The target is TrbI from Legionella, annotated as an F pilus extension/retraction protein; the sequence used may be one domain of it.

Target: MNKVLSTVLSIGVPLLILQGFNFWLMKPKNIGTVDIVAITSEFVRNEAKNNHSKQEKETAIKSFSYRLEASLNELSRSQSLIILPKEAVIKGGTDYTQTVISMIQKEAES

Starting design, a 74-residue minibinder: NNDDDDEDEAMTERKILVLKEFYNRQMKTIDKVFAEMLKKAGKSDRKGLKKEQKAVKAAAKVWLKSALAEVKNA

Backbone model:
């Protein structure tokens, strides 16, 4: 029982801590969900269209991971959200997966 | 076909690499955020903050295992 409950809570907590400086200081916020696995899958599919060396692919992964984190932080701040991964929410919350995808793409176009 | 199977495996491997890199970045961010909170905390809060930091890092690891399992089984 404790391990199952801890696992469910544990899936949700890491993204809260990415926005967690605000959690320490802040009032209650609305809940948003993001499907990180889906976002990752789309990035990998799009990257496969490019003819990149191994080193270029590794750099793209690091850049993408940075942009994903930055986009989640900005979404949390701008929309006053507690963002949870989709896996942590059985039902409810607004799905921001496509919004995050758009934010990541906008940053890459610089 | 062989080509489809090879491409699916390569795609899965790339997804794993991306999720692991995001996880590594989360771990660094957790440490940074808690370092700032500990810097501002009174003595009575420090033990609680360190316990919370450990719990959050453990939670990030659990999340990674779940995400990797989803990618490998999807």
């Amino acid at each position: 029982m404790n391990k199952v409950l801890s696992t469910v809570l544990s899936i949700g907590v890491p993204l809260l801590i990415l926005q967690g400086f605000n959690f320490w200081l802040m009032k209650p916020k609305n809940i948003g969900t993001v499907d990180i696995v889906a976002i990752t899958s789309e990035f990998v599919r799009n990257e496969a269209k490019n003819n990149h060396s191994k080193q270029e692919k590794e750099t793209a992964i690091k850049s993408f991971s940075y942009r994903l984190e930055a986009s989640l932080n900005e979404l949390s701040r701008s929309q006053s959200l507690i963002i949870l991964p989709k896996e942590a929410v059985i039902k409810g919350g607004t799905d921001y997966t496509q919004t995050v995808i758009s934010m990541i793409q906008k940053e890459a176009e610089s | 076909n062989n080509d489809d199977d090879d491409e699916d495996e390569a795609m899965t491997e790339r997804k794993i690499l991306v999720l692991k890199e995001f996880y590594n970045r989360q771990m660094k961010t957790i440490d940074k955020v808690f370092a700032e909170m500990l810097k501002k905390a009174g003595k009575s809060d420090r033990k609680g903050l360190k316990k919370e930091q450990k719990a959050v890092k453990a939670a990030a690891k659990v999340w990674l295992k779940s995400a990797l399992a989803e990618v490998k089984n999807a």

The site includes a helical face, with target Thr40, Phe43, Val44, Ile61 and Phe64, and a strand running from Ile82 to Pro85. All structures and effects here are computed, by comparing modelled interfaces, and none is measured. Every change is made to the binder, starting from the best design so far, called the reference.

Trial 1 makes Ala60→Tyr and Ser66→Pro in the second helix. Ala60 touches target Pro14, while Ser66 has no regular partner. The binder with both changes is predicted to outbind the starting design and becomes the reference. The pose shifts, and Tyr60 lies against target Leu84 and Pro85 and hydrogen-bonds to the Ile83 backbone. A ring with a polar tip plausibly suits this strand, though Pro66, which makes no lasting contact, could also contribute.

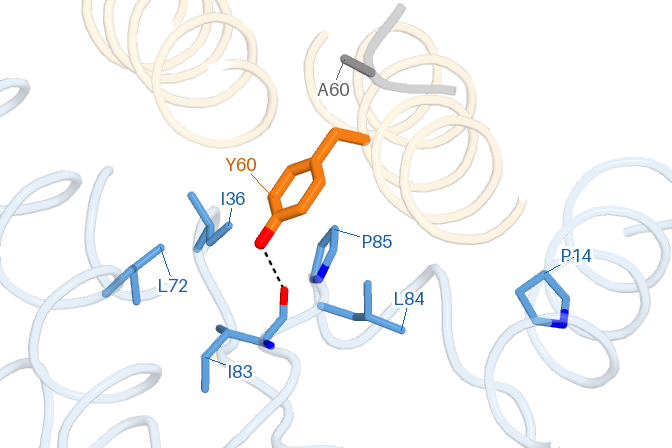
Ala60→Tyr near target Ile83, Leu84 and Pro85, with the old side chain gray, the new one orange and target residues blue. The close-ups each come from a single predicted structure, whose polar contacts are dashed; the discussion ignores those that don't recur across predictions.

Trial 2 makes Met11→Leu in the first helix, where methionine rests on target Val44, Arg45 and Ala48. The variant is dropped, with weaker predicted binding. Leu11 reaches only Val44, suggesting that a shorter, branched side chain cannot cover this patch.

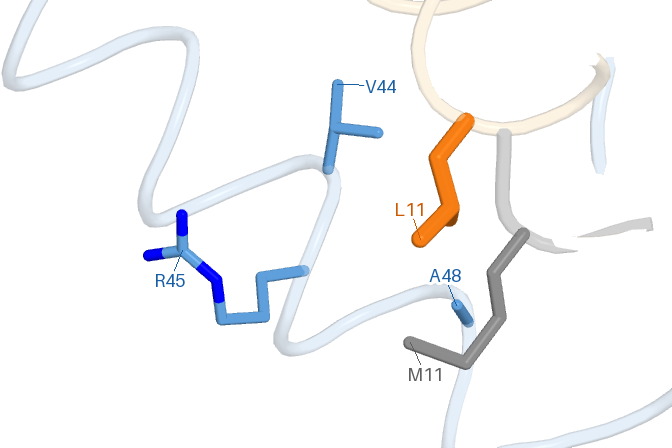
Met11→Leu beside target Val44, Arg45 and Ala48.

Trial 3 combines Leu17→Glu, Lys51→Glu and Val62→Gly. Leu17 touches target Ile61; the other two have no consistent contact. These changes presumably make the binder far inferior to the reference. Glu17 still meets Ile61, but binder Val18 loses its backbone hydrogen bond to target Ser65. A charge against a hydrophobic residue and a helix-loosening glycine are both possible causes.

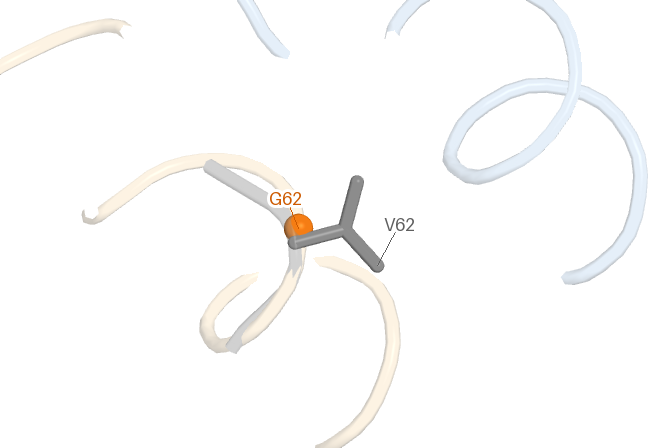
Val62→Gly, with the old binder laid onto the new pose and no target residue close enough to draw.

Trial 4 makes Val18→Thr, Thr29→Ser and Tyr60→Asn. Val18 nestles among target Thr40, Phe43, Ile61 and Phe64, Thr29 hydrogen-bonds to target Glu69, and Tyr60 holds the strand. In the model, this binder falls far short of the reference. It has no reliable placement, so new contacts cannot be read. Weakening both helices' attachments at once may be too much.

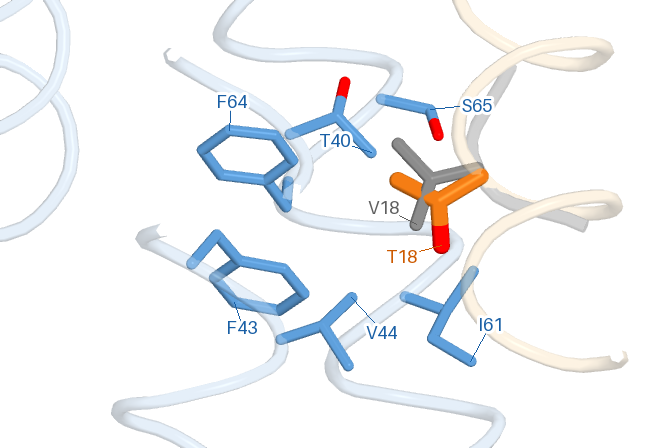
Val18→Thr laid onto the earlier pose, among target Thr40, Phe43, Ile61 and Phe64.

Trial 5 pairs Val18→Thr, in that same largely hydrophobic cluster, with Glu52→Gln, where glutamate only grazes target Leu18 and Ile82. The variant is expected to bind less well and is dropped. Thr18 keeps the cluster's contacts but lacks the backbone hydrogen bond to Ser65, and Gln52 remains peripheral. A hydroxyl among hydrophobic groups may cost something, but the two effects cannot be separated.

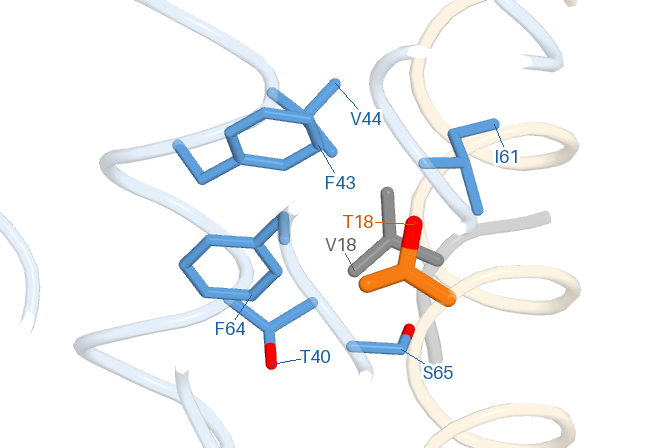
Val18→Thr with target Thr40, Phe43, Val44, Ile61, Phe64 and Ser65.

Trial 6 makes Arg14→Met, Thr29→Ser and Met37→Leu. Arg14 lies on target Val44 and Ile61, close to the like charge of Lys57. Thr29 meets target Glu69 and Asn73, and Met37 brushes target Lys29. Together the changes presumably make a superior binder, and it becomes the reference. Met14 contacts Val44, Glu47 and Ile61, Ser29 hydrogen-bonds to Asn73, and Leu37 has no regular partner. Removing charge repulsion while keeping a long, greasy side chain is a likely contributor.

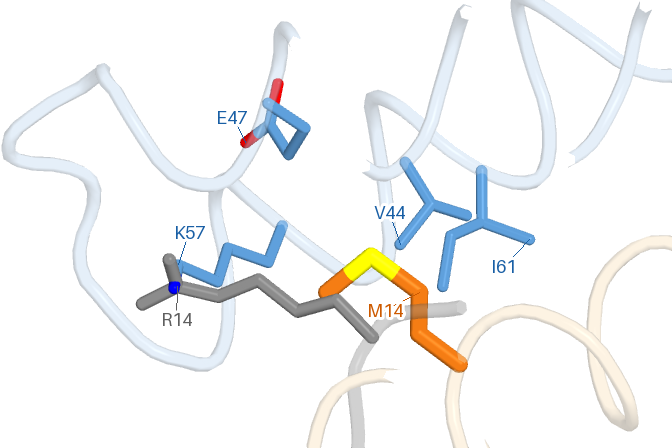
Arg14→Met among target Val44, Glu47, Lys57 and Ile61.

Trial 7 makes Glu52→Ser. In the current reference, Glu52 leans on target Met26 and Ile82 and forms a salt bridge with target Lys29. The binder with serine is predicted to underperform the reference by a wide margin. The pose moves, and Ser52 hydrogen-bonds to the backbone of target Gly20 instead. Glutamate's reach and charge apparently help position the second helix.

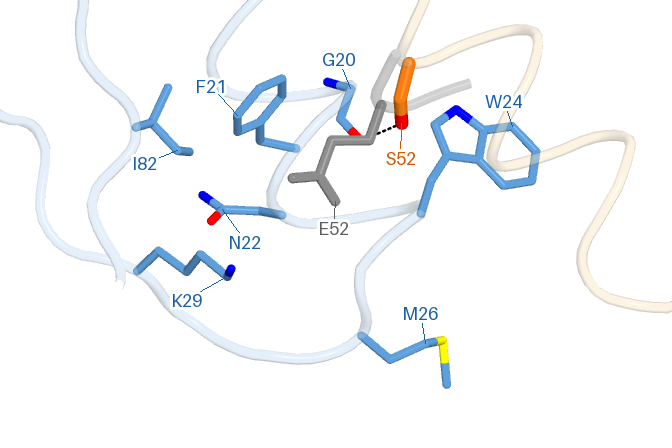
Glu52→Ser with target Gly20, Met26, Lys29 and Ile82.

Trial 8 combines Leu19→Tyr, Gln26→Trp and Tyr60→Met. Leu19 touches target Thr40, Gln26 skims target Glu69 and Leu72, and Tyr60 sits on the strand. The variant is dropped, with far weaker computed binding. The model cannot settle on a complex. Methionine lacks tyrosine's ring and hydroxyl, and the new aromatics might also crowd the first helix's interface.

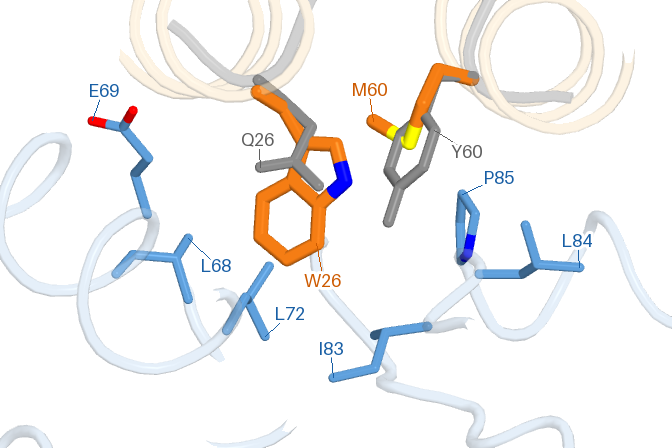
Gln26→Trp and Tyr60→Met laid onto the earlier pose, near target Glu69, Leu72 and Ile83 to Pro85.

Trial 9 makes Ala59→Gly, at a second-helix position in light contact with target Leu84 and Ala88. For binding, this presumably leaves the design far inferior to the reference. The pose shifts, Gly59 grazes target Ser10, and binder Ser29 loses its contacts with Glu69 and Asn73. Alanine's own contacts hardly explain so large an effect; glycine may loosen the helix right beside Tyr60.

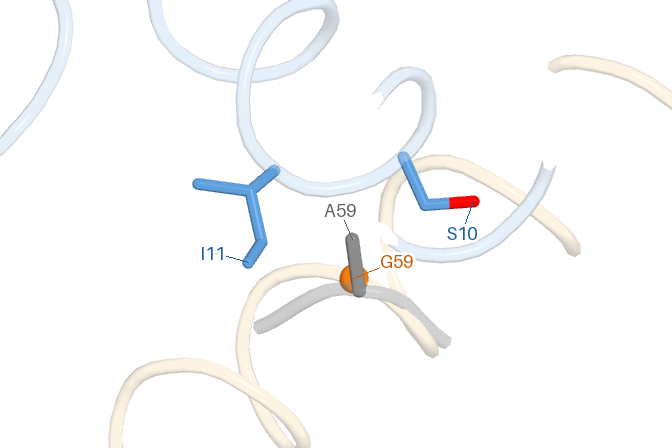
Ala59→Gly near target Ser10 and Ile11, with the old binder laid onto the new pose.

Trial 10 makes Phe34→Tyr, at a first-helix position that now has no consistent target contact. The binder with tyrosine is predicted to outbind the reference and replaces it. Tyr34 also stays clear of the target, while binder Met11 picks up contact with target Ala48. The contacts do not really explain the gain, which may be indirect.

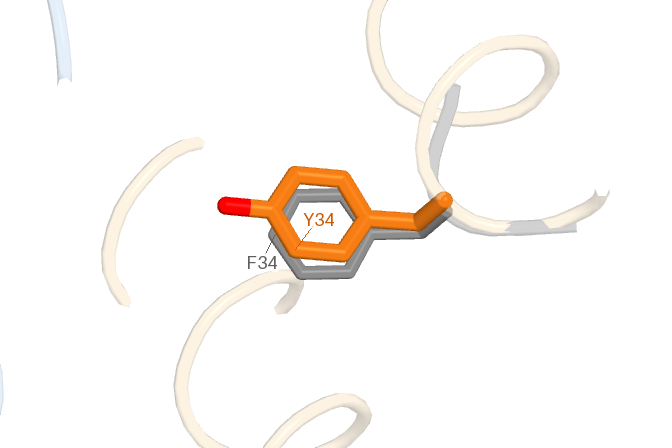
Phe34→Tyr, with no target residue close enough to draw.

Trial 11 makes Met14→Phe, Arg25→Lys and Leu37→Gln. Met14 covers target Val44, Glu47 and Ile61. Arg25 lies along target Ser65 and Tyr66 and forms a salt bridge with Glu69, while Leu37 brushes target Lys29. The variant binds less well in the model and is dropped. Phe14 keeps methionine's partners and Gln37 hydrogen-bonds to Lys29, but Lys25 retains only Ser65. That reduced coverage is a possible cause, as is the stiffer ring at 14.

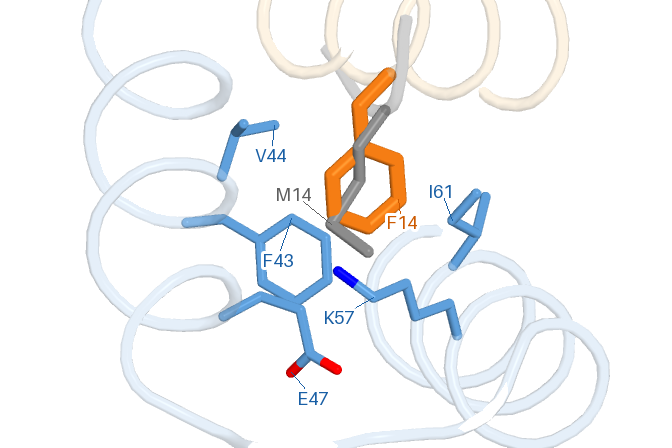
Met14→Phe among target Phe43, Val44, Glu47, Lys57 and Ile61.

Trial 12 combines Leu17→Ala, Val56→Thr and Trp63→Ala. Leu17 touches target Ile61, and Val56 skims target Ile82 and Leu84. Trp63 spans target Ile36, Pro85 and Glu87, hydrogen-bonding to the last. The changes presumably leave the binder on par with the reference, which stays. Ala17 and Thr56 make only faint contact and Ala63 keeps just Pro85, but binder Glu21 gains target Ile61 and Lys62, and binder Ala59 settles against Leu84. Such adjustments may compensate for the lost bulk.

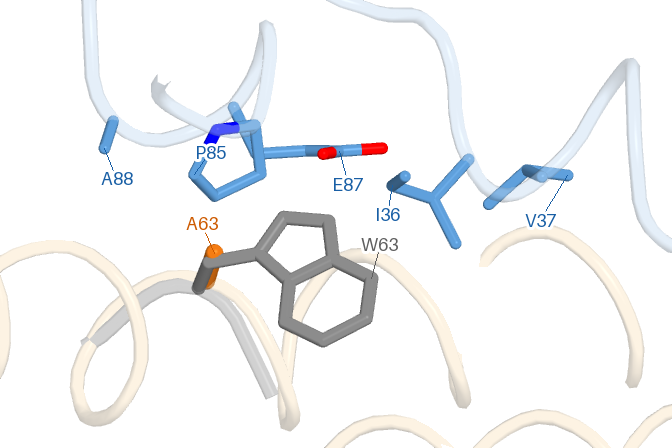
Trp63→Ala near target Ile36, Val37, Pro85, Glu87 and Ala88.

Trial 13 makes Lys15→Glu and Arg25→Leu. Lys15 rests on target Thr40, Ser41 and Val44, and Arg25 has its salt bridge to target Glu69. The binder with this pair is predicted to roughly match the reference and is not carried forward. Glu15 keeps lysine's partners and adds a hydrogen bond to Ser41. Leu25 gives up the salt bridge but covers Ser65, Tyr66 and Glu69. Covering the surface may matter more than charge here, although a gain could be masking a loss.

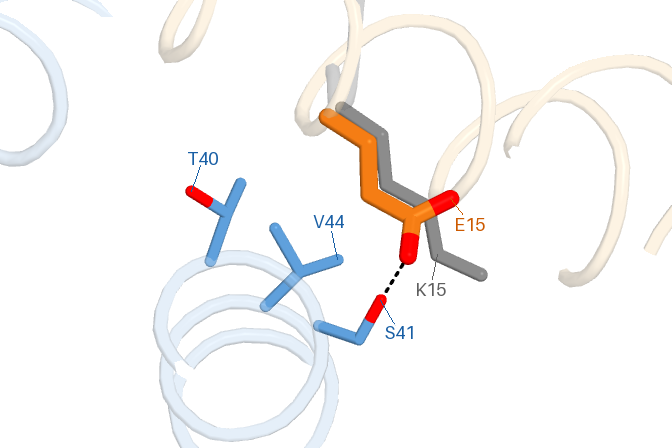
Lys15→Glu beside target Thr40, Ser41 and Val44.

Trial 14 pairs Val18→Thr with Gly48→Ala. Val18 sits among target Thr40, Phe43, Ile61 and Phe64, and Gly48 has no regular partner. The variant shows no real gain or loss in predicted binding, so the reference stays. Thr18 keeps the same neighbors, Ala48 remains off the interface, and binder Glu21 gains target Ile61 and Lys62. Threonine's valine-like shape seems tolerable in this setting, so trial 5 does not establish that position 18 rejects a hydroxyl.

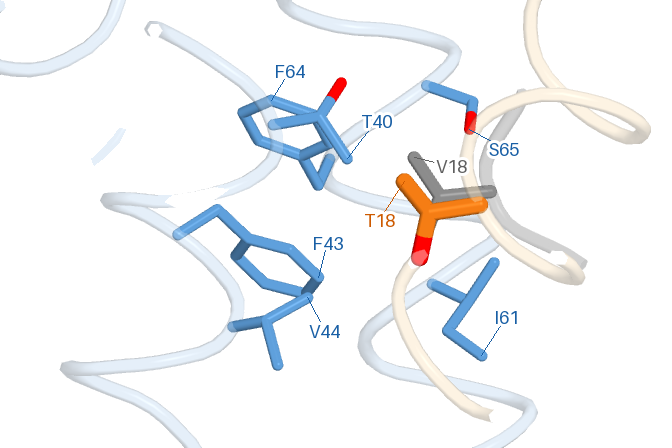
Val18→Thr amid target Thr40, Phe43, Val44, Ile61, Phe64 and Ser65.

Trial 15 makes Glu21→Val, Arg25→Gln and Ser29→Gln along the first helix. Glu21 touches target Ser65, Arg25 spans Ser65, Tyr66 and Glu69, and Ser29 hydrogen-bonds to Glu69 and Asn73. The resulting binder is presumably inferior to the reference. Val21 still touches Ser65, and Gln25 hydrogen-bonds to the Tyr66 backbone but no longer reaches Glu69. Gln29 touches serine's partners without hydrogen-bonding to them. Losing these polar links on the target helix is a plausible cause.

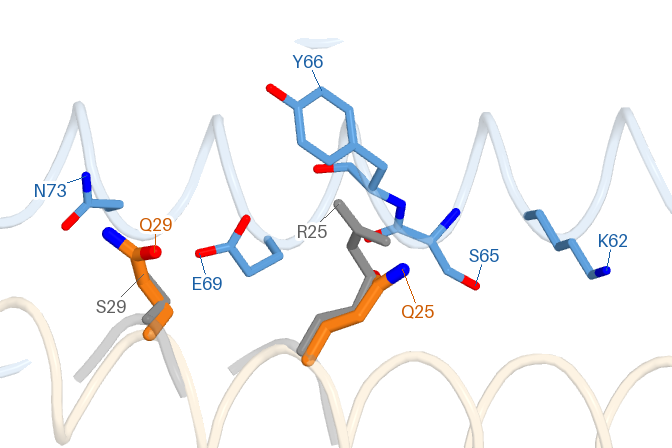
Arg25→Gln and Ser29→Gln beside target Lys62, Ser65, Tyr66, Glu69 and Asn73.

Trial 16 makes Met14→Arg, Val56→Thr and Tyr60→Ala. Met14 lies on target Val44, Glu47 and Ile61, Val56 skims the target strand, and Tyr60 hydrogen-bonds to it. This binder is predicted to underperform the reference badly, and no dependable complex emerges. Since Thr56 was tolerated in trial 12, the likelier causes are the return of a positive charge near target Lys57 and the loss of tyrosine.

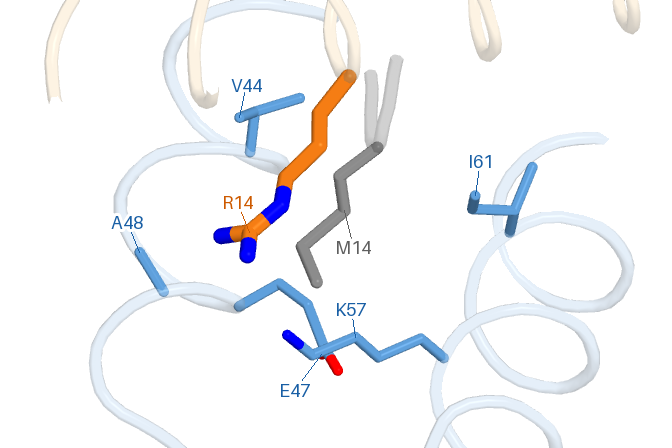
Met14→Arg laid onto the earlier pose, with target Val44, Glu47, Ala48, Lys57 and Ile61.

The best design overall is the one from trial 10, carrying Arg14→Met, Thr29→Ser, Phe34→Tyr, Met37→Leu, Ala60→Tyr and Ser66→Pro. It is predicted to bind far better than the starting design, with a confidently modelled interface.

Final design: NNDDDDEDEAMTEMKILVLKEFYNRQMKSIDKVYAELLKKAGKSDRKGLKKEQKAVKAAYKVWLKPALAEVKNA

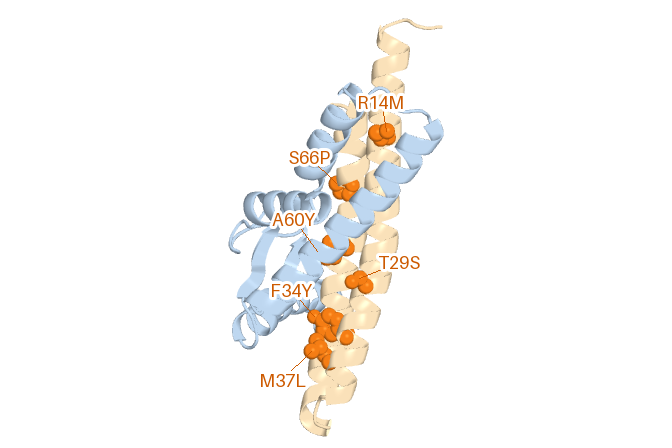
The whole final complex, with the target pale blue, the binder pale orange and side chains that differ from the start as orange spheres.

The predictions favor a binder that holds both the target's helical face and its strand. On the first helix, they favor methionine's reach at 11 and an uncharged, flexible side chain at 14, near target Lys57. Position 18 suits a compact, valine-shaped residue in the Phe43, Ile61 and Phe64 cluster. Binder Phe22, never varied, covers target Ile36, Leu68 and Leu72. Position 25 seems to need a side chain that spans Ser65 to Glu69, as arginine and leucine do, and position 29 a small hydroxyl residue for Glu69 and Asn73. Tyrosine is preferred at 34, for unclear reasons.

On the second helix, the predictions favor glutamate at 52 opposite target Lys29, alanine at 59, and tyrosine at 60 against Ile83 to Pro85. Every variant replacing that tyrosine loses its modelled placement, though each also carries other changes. Bulk at 17 and 63 and the sign of the charge at 15 appear more negotiable. The clearest things to avoid are leucine at 11, serine at 52 and glycine at 59, each of which lowers predicted binding on its own.